Antibody edits at the surface of a bacterial tail assembly chaperone

The surface this antibody Fv covers on its target, a bacterial tail assembly chaperone, combines a helix rich in acidic and polar residues, the loop that follows it, and a neighbouring hydrophobic patch. The structures and binding effects described here may be plausible, but all are computed and none is measured.

Target sequence: MGLLTKDAILAAEDKKFEDVDVPEWGGSVRVRMMSASERDQWENETYGTGQVNTVDFRARFVALCAIDEAGNLLFTPDDIDALGSKSAAAVQRVFNAAQKLNALSAKDIQELEKNSGAAPSGGSSSNSPGDSASPTPT

Starting design: VH: EVQLVESGGGLVQPGGSLRLSCAASGFTISDYPMHWVRQAPGKGLEWVAYINRWLGITSYADSVKGRFTISADTSKNTAYLQMNSLRAEDTAVYYCARDGVSPTFPTGPGYWGQGTLVTVSS VL: DIQMTQSPSSLSASVGDRVTITCRASQSIGNFLAWYQQKPGKAPKLLIYSASSLYSGVPSRFSGSRSGTDFTLTISSLQPEDFATYYCQQLLRGPNTFGQGTKVEIK

Structure prediction before any mutation:
């Protein structure tokens, strides 16, 4: 692959979605890729006040990314409590795809897992590669 | 058609309380970031408060933090600003506003109410 | 907090003039800046979002640009209806501070 020009970069169709098979629900969920600007807004709104809301964070992120065939968001903020009460495994499948598409870092996941109801390991042992990278805190 | 209508302004004594309402039509209020912005007579715009139900966060200007509370009630399709411990410097026209572009994150309040006047005076 | 410094505080111009208004952020805000027009006795109107994107229904004589932490609103050919006060606002993170405003008077 050669070096891209400015015009080629700006003209490229690069925002993707992925359909995630969710056997627990008997179908698939479409997740969207945010623009770089949207991803930055999410980060700055999530962390920028110094207070991070971790309650149902996987369900909240899924709600921001799950779309219908027309590209409209599938959930509303009022649906988040109900979504958070669904199967942890099912929600995790959709969240994993959404986090990968949207480049959530391991640091982002660690910050969001604080107070999520999981018992985080005491810093030192959770620094093992692979172990601390699990997106399933329950 | 998107519309926002503020109400609840009036004259109140220092130390008093007032609740402003922002009735929304043409959209579901909880689906969008909502702002309160105020303007003292003859002065510029001052951002007051923000609620984002997608992220479950609220944010406040330092001048009102601890005294004002923003909330939204989807069943009434209404946002609120509860104002406690009011001071003379809180005298202003208060606007509610909805983002005009993004459904999930603030990129620019594009729909504004007409404003409601709050006067804090002895 | 992120401070937004607007200049000039006021200006006078003739119909047809090119007018520029600047807004400087005290720290990097990326493209998370909006421009507003406000006429006396009215609510503000959104003109530009994301630093350079024209809001729906806004005349094409308005444009926005960014260079680092400096943002510019340009009116390419001033019209009589452009008499107003203009504000910038940062939307990177709360508090979503406004600039102090620029009053544009038509000669």

Numbering runs sequentially along each chain and follows no antibody scheme. Binder residues are marked heavy-chain or light-chain. Each mutant is made from the current lead, the best design so far, and compared with it.

1. Does light-chain G94→K make the binder bind better? Result: Yes, predicted binding goes up, and this mutant becomes the current lead. The CDR-L3 glycine has no steady contact, whereas lysine forms a salt bridge with target E45 and a backbone-to-backbone hydrogen bond with target G48. A long, positive side chain probably suits this acidic spot, although several other contacts also rearrange.

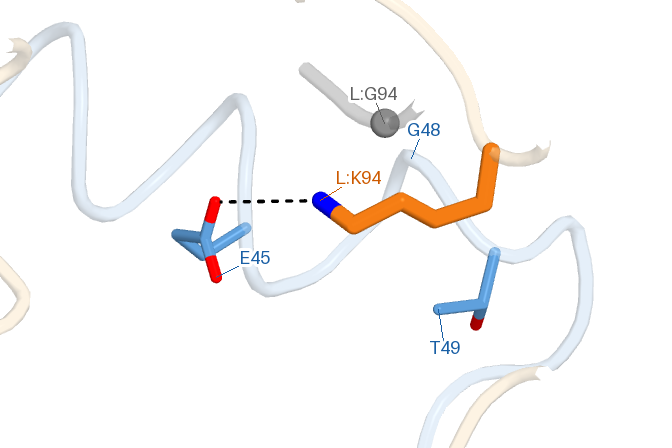
Light-chain G94→K beside target E45, G48 and T49, with the old side chain gray, the new one orange and target residues blue. The close-ups each come from a single predicted structure, whose polar contacts are dashed; the discussion ignores those that don't recur across predictions.

2. Do heavy-chain N52→S and T104→R together improve or spoil binding? Result: They are predicted to spoil it badly, and neither is kept. In CDR-H2, the shorter serine loses asparagine's hydrogen bond to target E45. In CDR-H3, arginine replaces threonine's hydrogen bond to target E38 with a salt bridge and reaches target L64 and L73, but it also lies near positive target R32. The lost bond, charge repulsion or both could outweigh the new contacts.

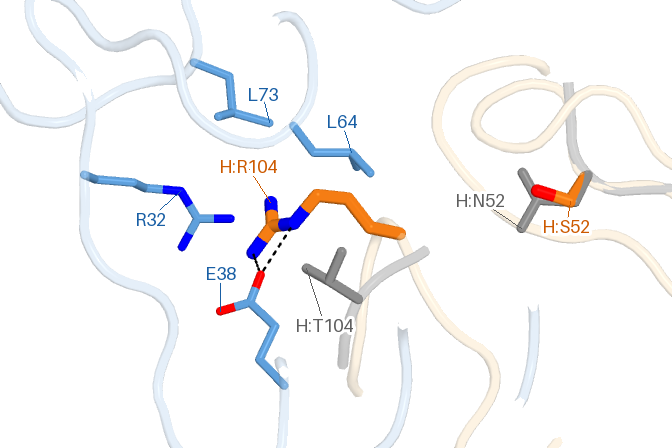
Heavy-chain T104→R and N52→S with target R32, E38, L64 and L73, the old binder overlaid on the new pose.

3. Should heavy-chain S30→E with light-chain L91→Y be avoided? Result: Yes, predicted binding drops sharply, so the current lead stays. The CDR-H1 serine only grazes target P77 and D78, and the CDR-L3 leucine makes a backbone hydrogen bond to target N44. The mutant cannot be placed reliably, so its contacts are unknown. Glutamate might repel target D78, or tyrosine might crowd its own loop.

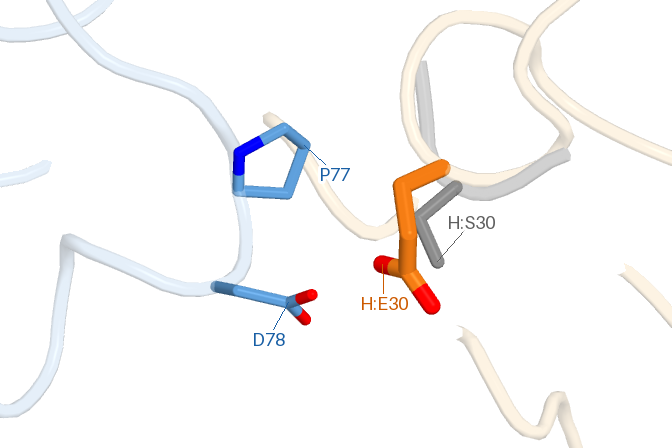
Heavy-chain S30→E near target P77 and D78, overlaid on the earlier design's pose.

4. Does heavy-chain L55→G help binding? Result: No, the mutant is predicted to bind far worse and is set aside. This CDR-H2 leucine rests against target E45, while its backbone hydrogen-bonds to target N53. With glycine, no dependable bound arrangement emerges. Removing the side chain plausibly leaves a gap and loosens the loop.

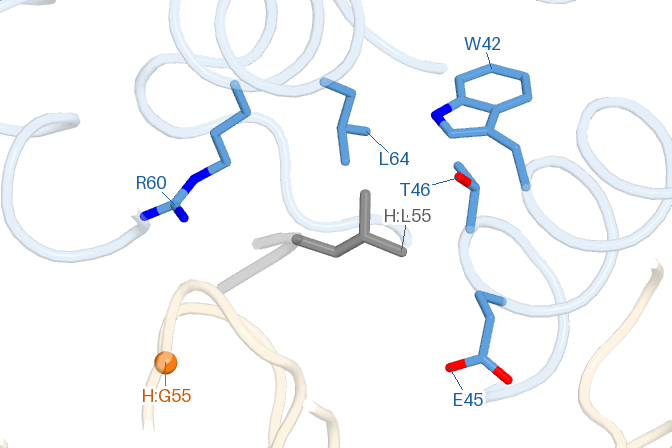
Heavy-chain L55→G among target W42, E45, T46, R60 and L64, overlaid on the earlier design's pose.

5. Do heavy-chain P106→T and light-chain L92→Y improve or spoil binding? Result: They are predicted to improve it, and both enter the current lead. In CDR-H3, proline's contact with target Q41 gives way to a backbone hydrogen bond from threonine to target E45. In CDR-L3, tyrosine lies against target N44, which leucine only brushes. The pose moves, bringing heavy-chain F105 against target W42, E45 and L64, while light-chain K94 loses its salt bridge. A closer overall fit may explain the gain, but neither edit can be credited alone.

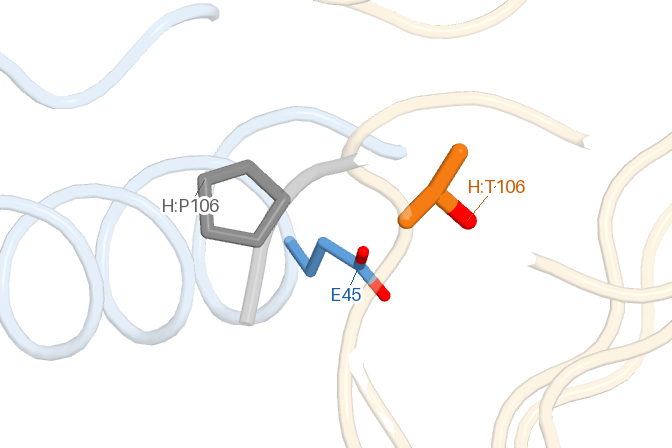
Heavy-chain P106→T beside target E45, the old binder overlaid on the new pose.

6. Should heavy-chain W54→V be avoided? Result: Yes, predicted binding falls steeply, and tryptophan stays. This CDR-H2 residue spreads across target A63, L64, L73, F75, T76 and P77, with a backbone hydrogen bond to target R60. The valine mutant has no trustworthy placement. Valine is hydrophobic too, but probably much too small to cover this patch.

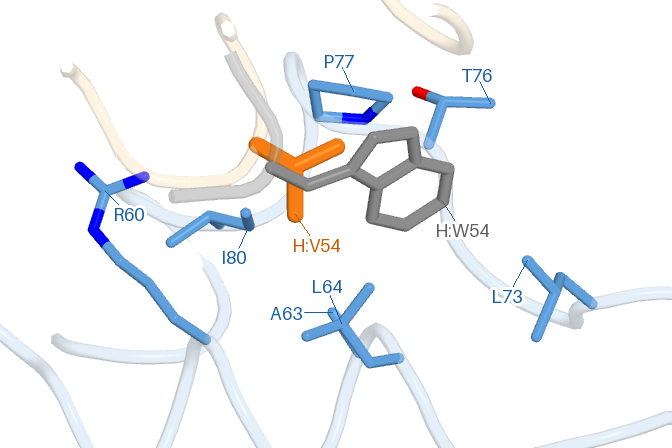
Heavy-chain W54→V among target R60, A63, L64, L73, T76, P77 and I80, overlaid on the earlier design's pose.

7. Do heavy-chain L55→Y and light-chain Y92→L make the binder bind better? Result: No, predicted binding is worse, and the pair is dropped. The new tyrosine retains leucine's contacts and adds target W42 and L64, but heavy-chain F105 loses target Q41, W42 and E45. The restored light-chain leucine only skims target N44 and G48. The added ring may compete with heavy-chain F105 for space, though the light-chain edit could also contribute.

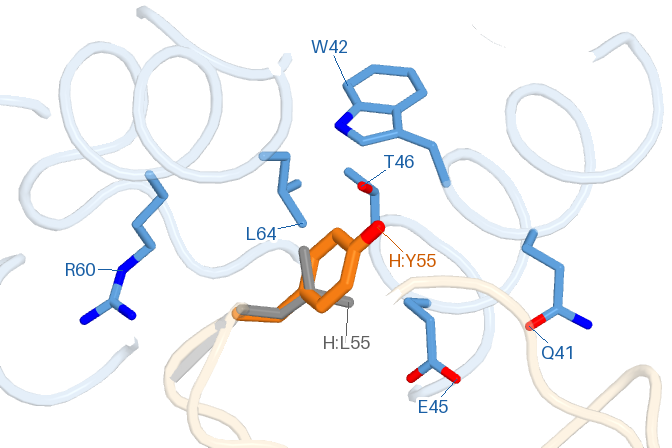
Heavy-chain L55→Y among target Q41, W42, E45, T46, R60 and L64.

8. Do heavy-chain D31→S and W54→F improve or spoil binding? Result: They are predicted to spoil it, leaving the current lead unchanged. In CDR-H1, serine only faintly touches target T76 and P77, which aspartate rests against. Phenylalanine preserves most of tryptophan's contacts but misses target F75. Both replacements are smaller, so reduced coverage is a reasonable explanation.

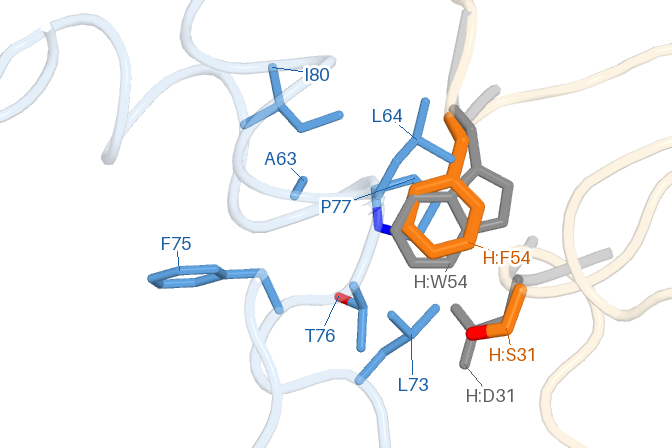
Heavy-chain W54→F and D31→S with target A63, L64, L73, F75, T76, P77 and I80.

9. Should heavy-chain D31→E with R53→S be avoided? Result: Yes, predicted binding drops, and neither edit is retained. The pose shifts, and glutamate keeps contact with target T76 but not P77. In CDR-H2, serine preserves arginine's backbone bond to target R60 and contact with P77, but loses the salt bridge to target D78. That lost charge pair is a likely contributor, though it is not tested alone.

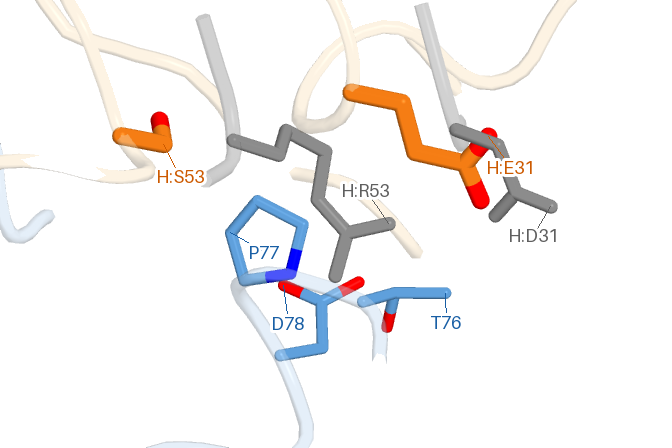
Heavy-chain R53→S and D31→E beside target T76, P77 and D78.

10. Do heavy-chain S30→V and N52→T help binding? Result: No, predicted binding is far worse, and the current lead stands. Serine has only a glancing contact with target P77, while asparagine hydrogen-bonds to target E45. The mutant's position is too uncertain to read contacts from. As in mutant 2, shortening the asparagine may cost that bond, but both mutants carry a second edit.

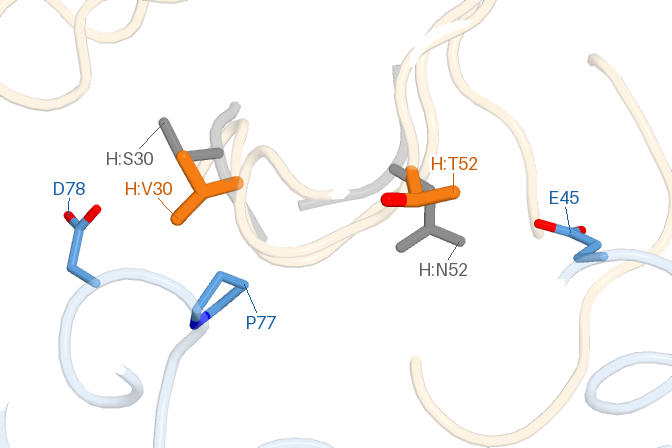
Heavy-chain N52→T and S30→V with target E45, P77 and D78, overlaid on the earlier design's pose.

11. Does light-chain Y92→D improve or spoil binding? Result: It seems to do neither in the prediction, so tyrosine stays. Aspartate exchanges the ring's contact with target N44 for backbone and side-chain hydrogen bonds to the same residue. An amide can partner either kind of group, and the two interactions may be of similar value.

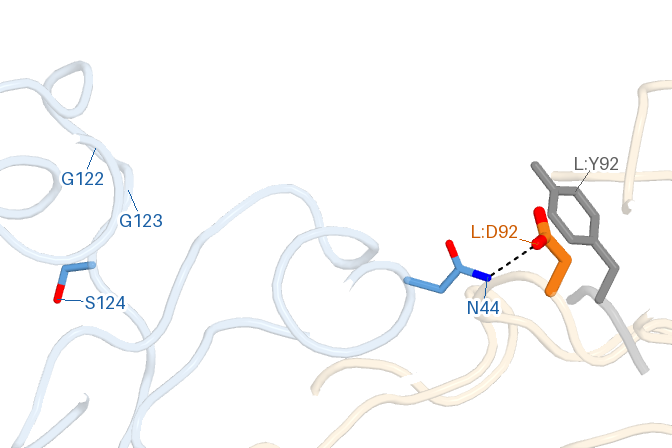
Light-chain Y92→D with target N44, G122, G123 and S124.

12. Should heavy-chain S59→N be avoided? Result: Not necessarily; it is predicted to be neutral, and is not carried forward. The longer asparagine settles against target T49, which the CDR-H2 serine scarcely reaches. This small contact with a target loop apparently adds little.

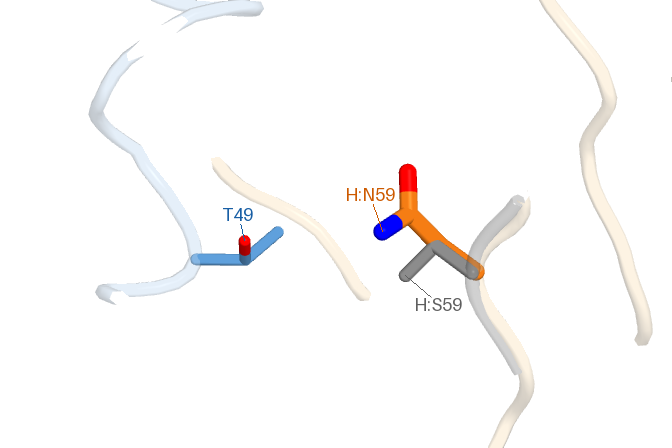
Heavy-chain S59→N beside target T49.

13. Do heavy-chain D31→L and T106→L make the binder bind better? Result: Yes, predicted binding rises, and both join the current lead. Heavy-chain L31 contacts target T76, losing aspartate's contact with P77. Heavy-chain L106 trades threonine's backbone bond to target E45 for one to Q41, and lays its side chain along E45. As the pose adjusts, heavy-chain T104 moves onto target R32 and L73, and light-chain L91 regains its bond to target N44. Better nonpolar fit, or less negative charge near an acidic surface, may help; the two edits cannot be separated.

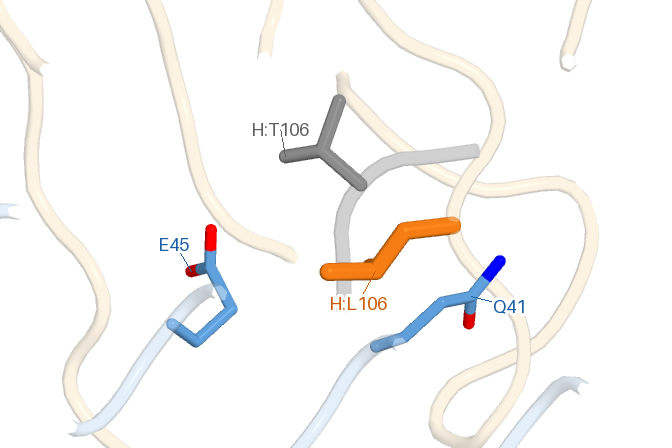
Heavy-chain T106→L beside target Q41 and E45.

14. Does light-chain K94→G improve or spoil binding? Result: It is predicted to spoil it severely, so lysine remains. In the current lead, lysine again forms its salt bridge with target E45, bonds to the G48 backbone and touches T49. Glycine leaves only a trace of contact with target G48, and the pose shifts. This single reversal supports mutant 1: the lysine appears to anchor the light chain.

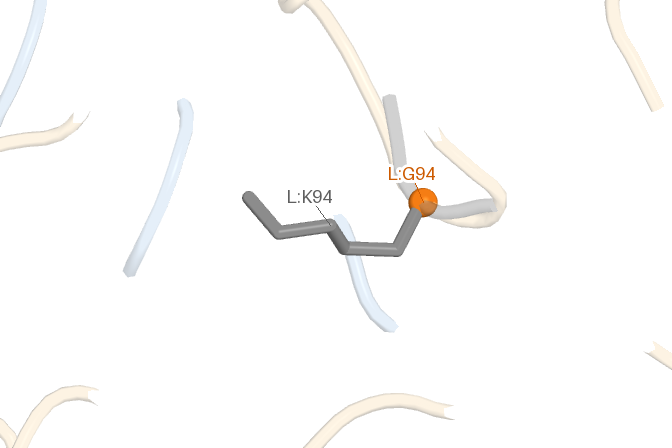
Light-chain K94→G, the old binder overlaid on the new pose, with no target residue drawn.

15. Should heavy-chain Y50→F with light-chain K94→R be avoided? Result: Yes, predicted binding declines, and the pair is not kept. Without tyrosine's hydroxyl, the CDR-H2 phenylalanine loses the hydrogen bond and most contact with target E45. Arginine keeps lysine's interactions and adds a bond to the target E45 backbone, in a shifted pose. The missing hydroxyl looks the likelier cause, although arginine's bulk could also matter.

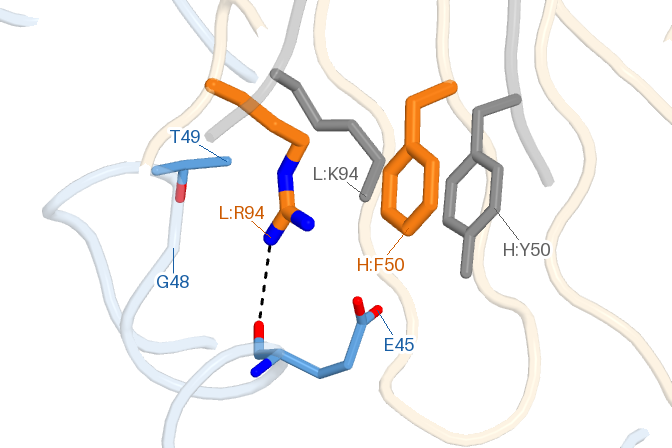
Light-chain K94→R and heavy-chain Y50→F with target E45, G48 and T49.

16. Do heavy-chain G56→S and F105→W help binding? Result: No, predicted binding is far worse, and neither is kept. In CDR-H2, serine retains glycine's backbone bond to target N53. In CDR-H3, tryptophan largely loses phenylalanine's contact with target Q41, while heavy-chain T104 gains a bond to target E38. These modest contact changes do not explain so large a drop.

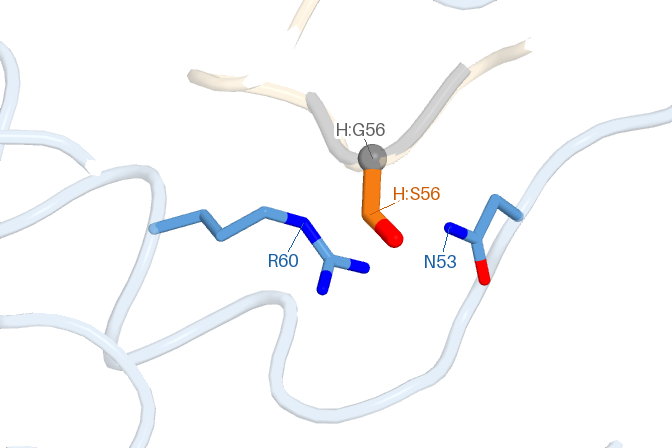
Heavy-chain G56→S near target N53 and R60.

The best design overall is mutant 13, which differs from the start by heavy-chain D31→L and P106→L and light-chain L92→Y and G94→K. It is predicted to bind far better than the starting design, with a confidently modelled interface.

Final design: VH: EVQLVESGGGLVQPGGSLRLSCAASGFTISLYPMHWVRQAPGKGLEWVAYINRWLGITSYADSVKGRFTISADTSKNTAYLQMNSLRAEDTAVYYCARDGVSPTFLTGPGYWGQGTLVTVSS VL: DIQMTQSPSSLSASVGDRVTITCRASQSIGNFLAWYQQKPGKAPKLLIYSASSLYSGVPSRFSGSRSGTDFTLTISSLQPEDFATYYCQQLYRKPNTFGQGTKVEIK

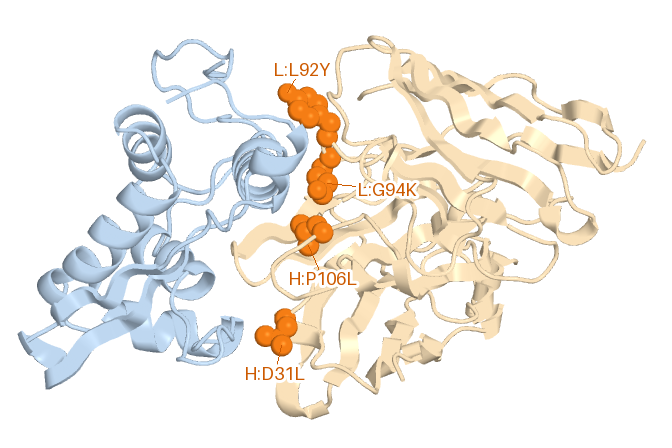
The whole final complex, with the target pale blue, the binder pale orange and side chains that differ from the start as orange spheres.

The predictions favor a binder that holds two sites on this target. The hydrophobic patch around target A63, L64, L73 and F75 calls for a large aromatic, heavy-chain W54. Target E45 calls for a positive partner, light-chain K94, and for leucine packing from heavy-chain L55. Single edits support these three choices.

Paired edits suggest keeping heavy-chain Y50 and N52 as hydrogen-bond donors to target E45, heavy-chain R53 opposite target D78, and heavy-chain G56 and F105 unchanged. They also favor leucines at heavy-chain 31 and 106. Light-chain 92 and heavy-chain 59 tolerate some variation.

Above all, the predictions discourage stripping down the three main side chains. More tentatively, they warn against positive charge near target R32, negative charge near target D78, and a bulky ring at heavy-chain 55.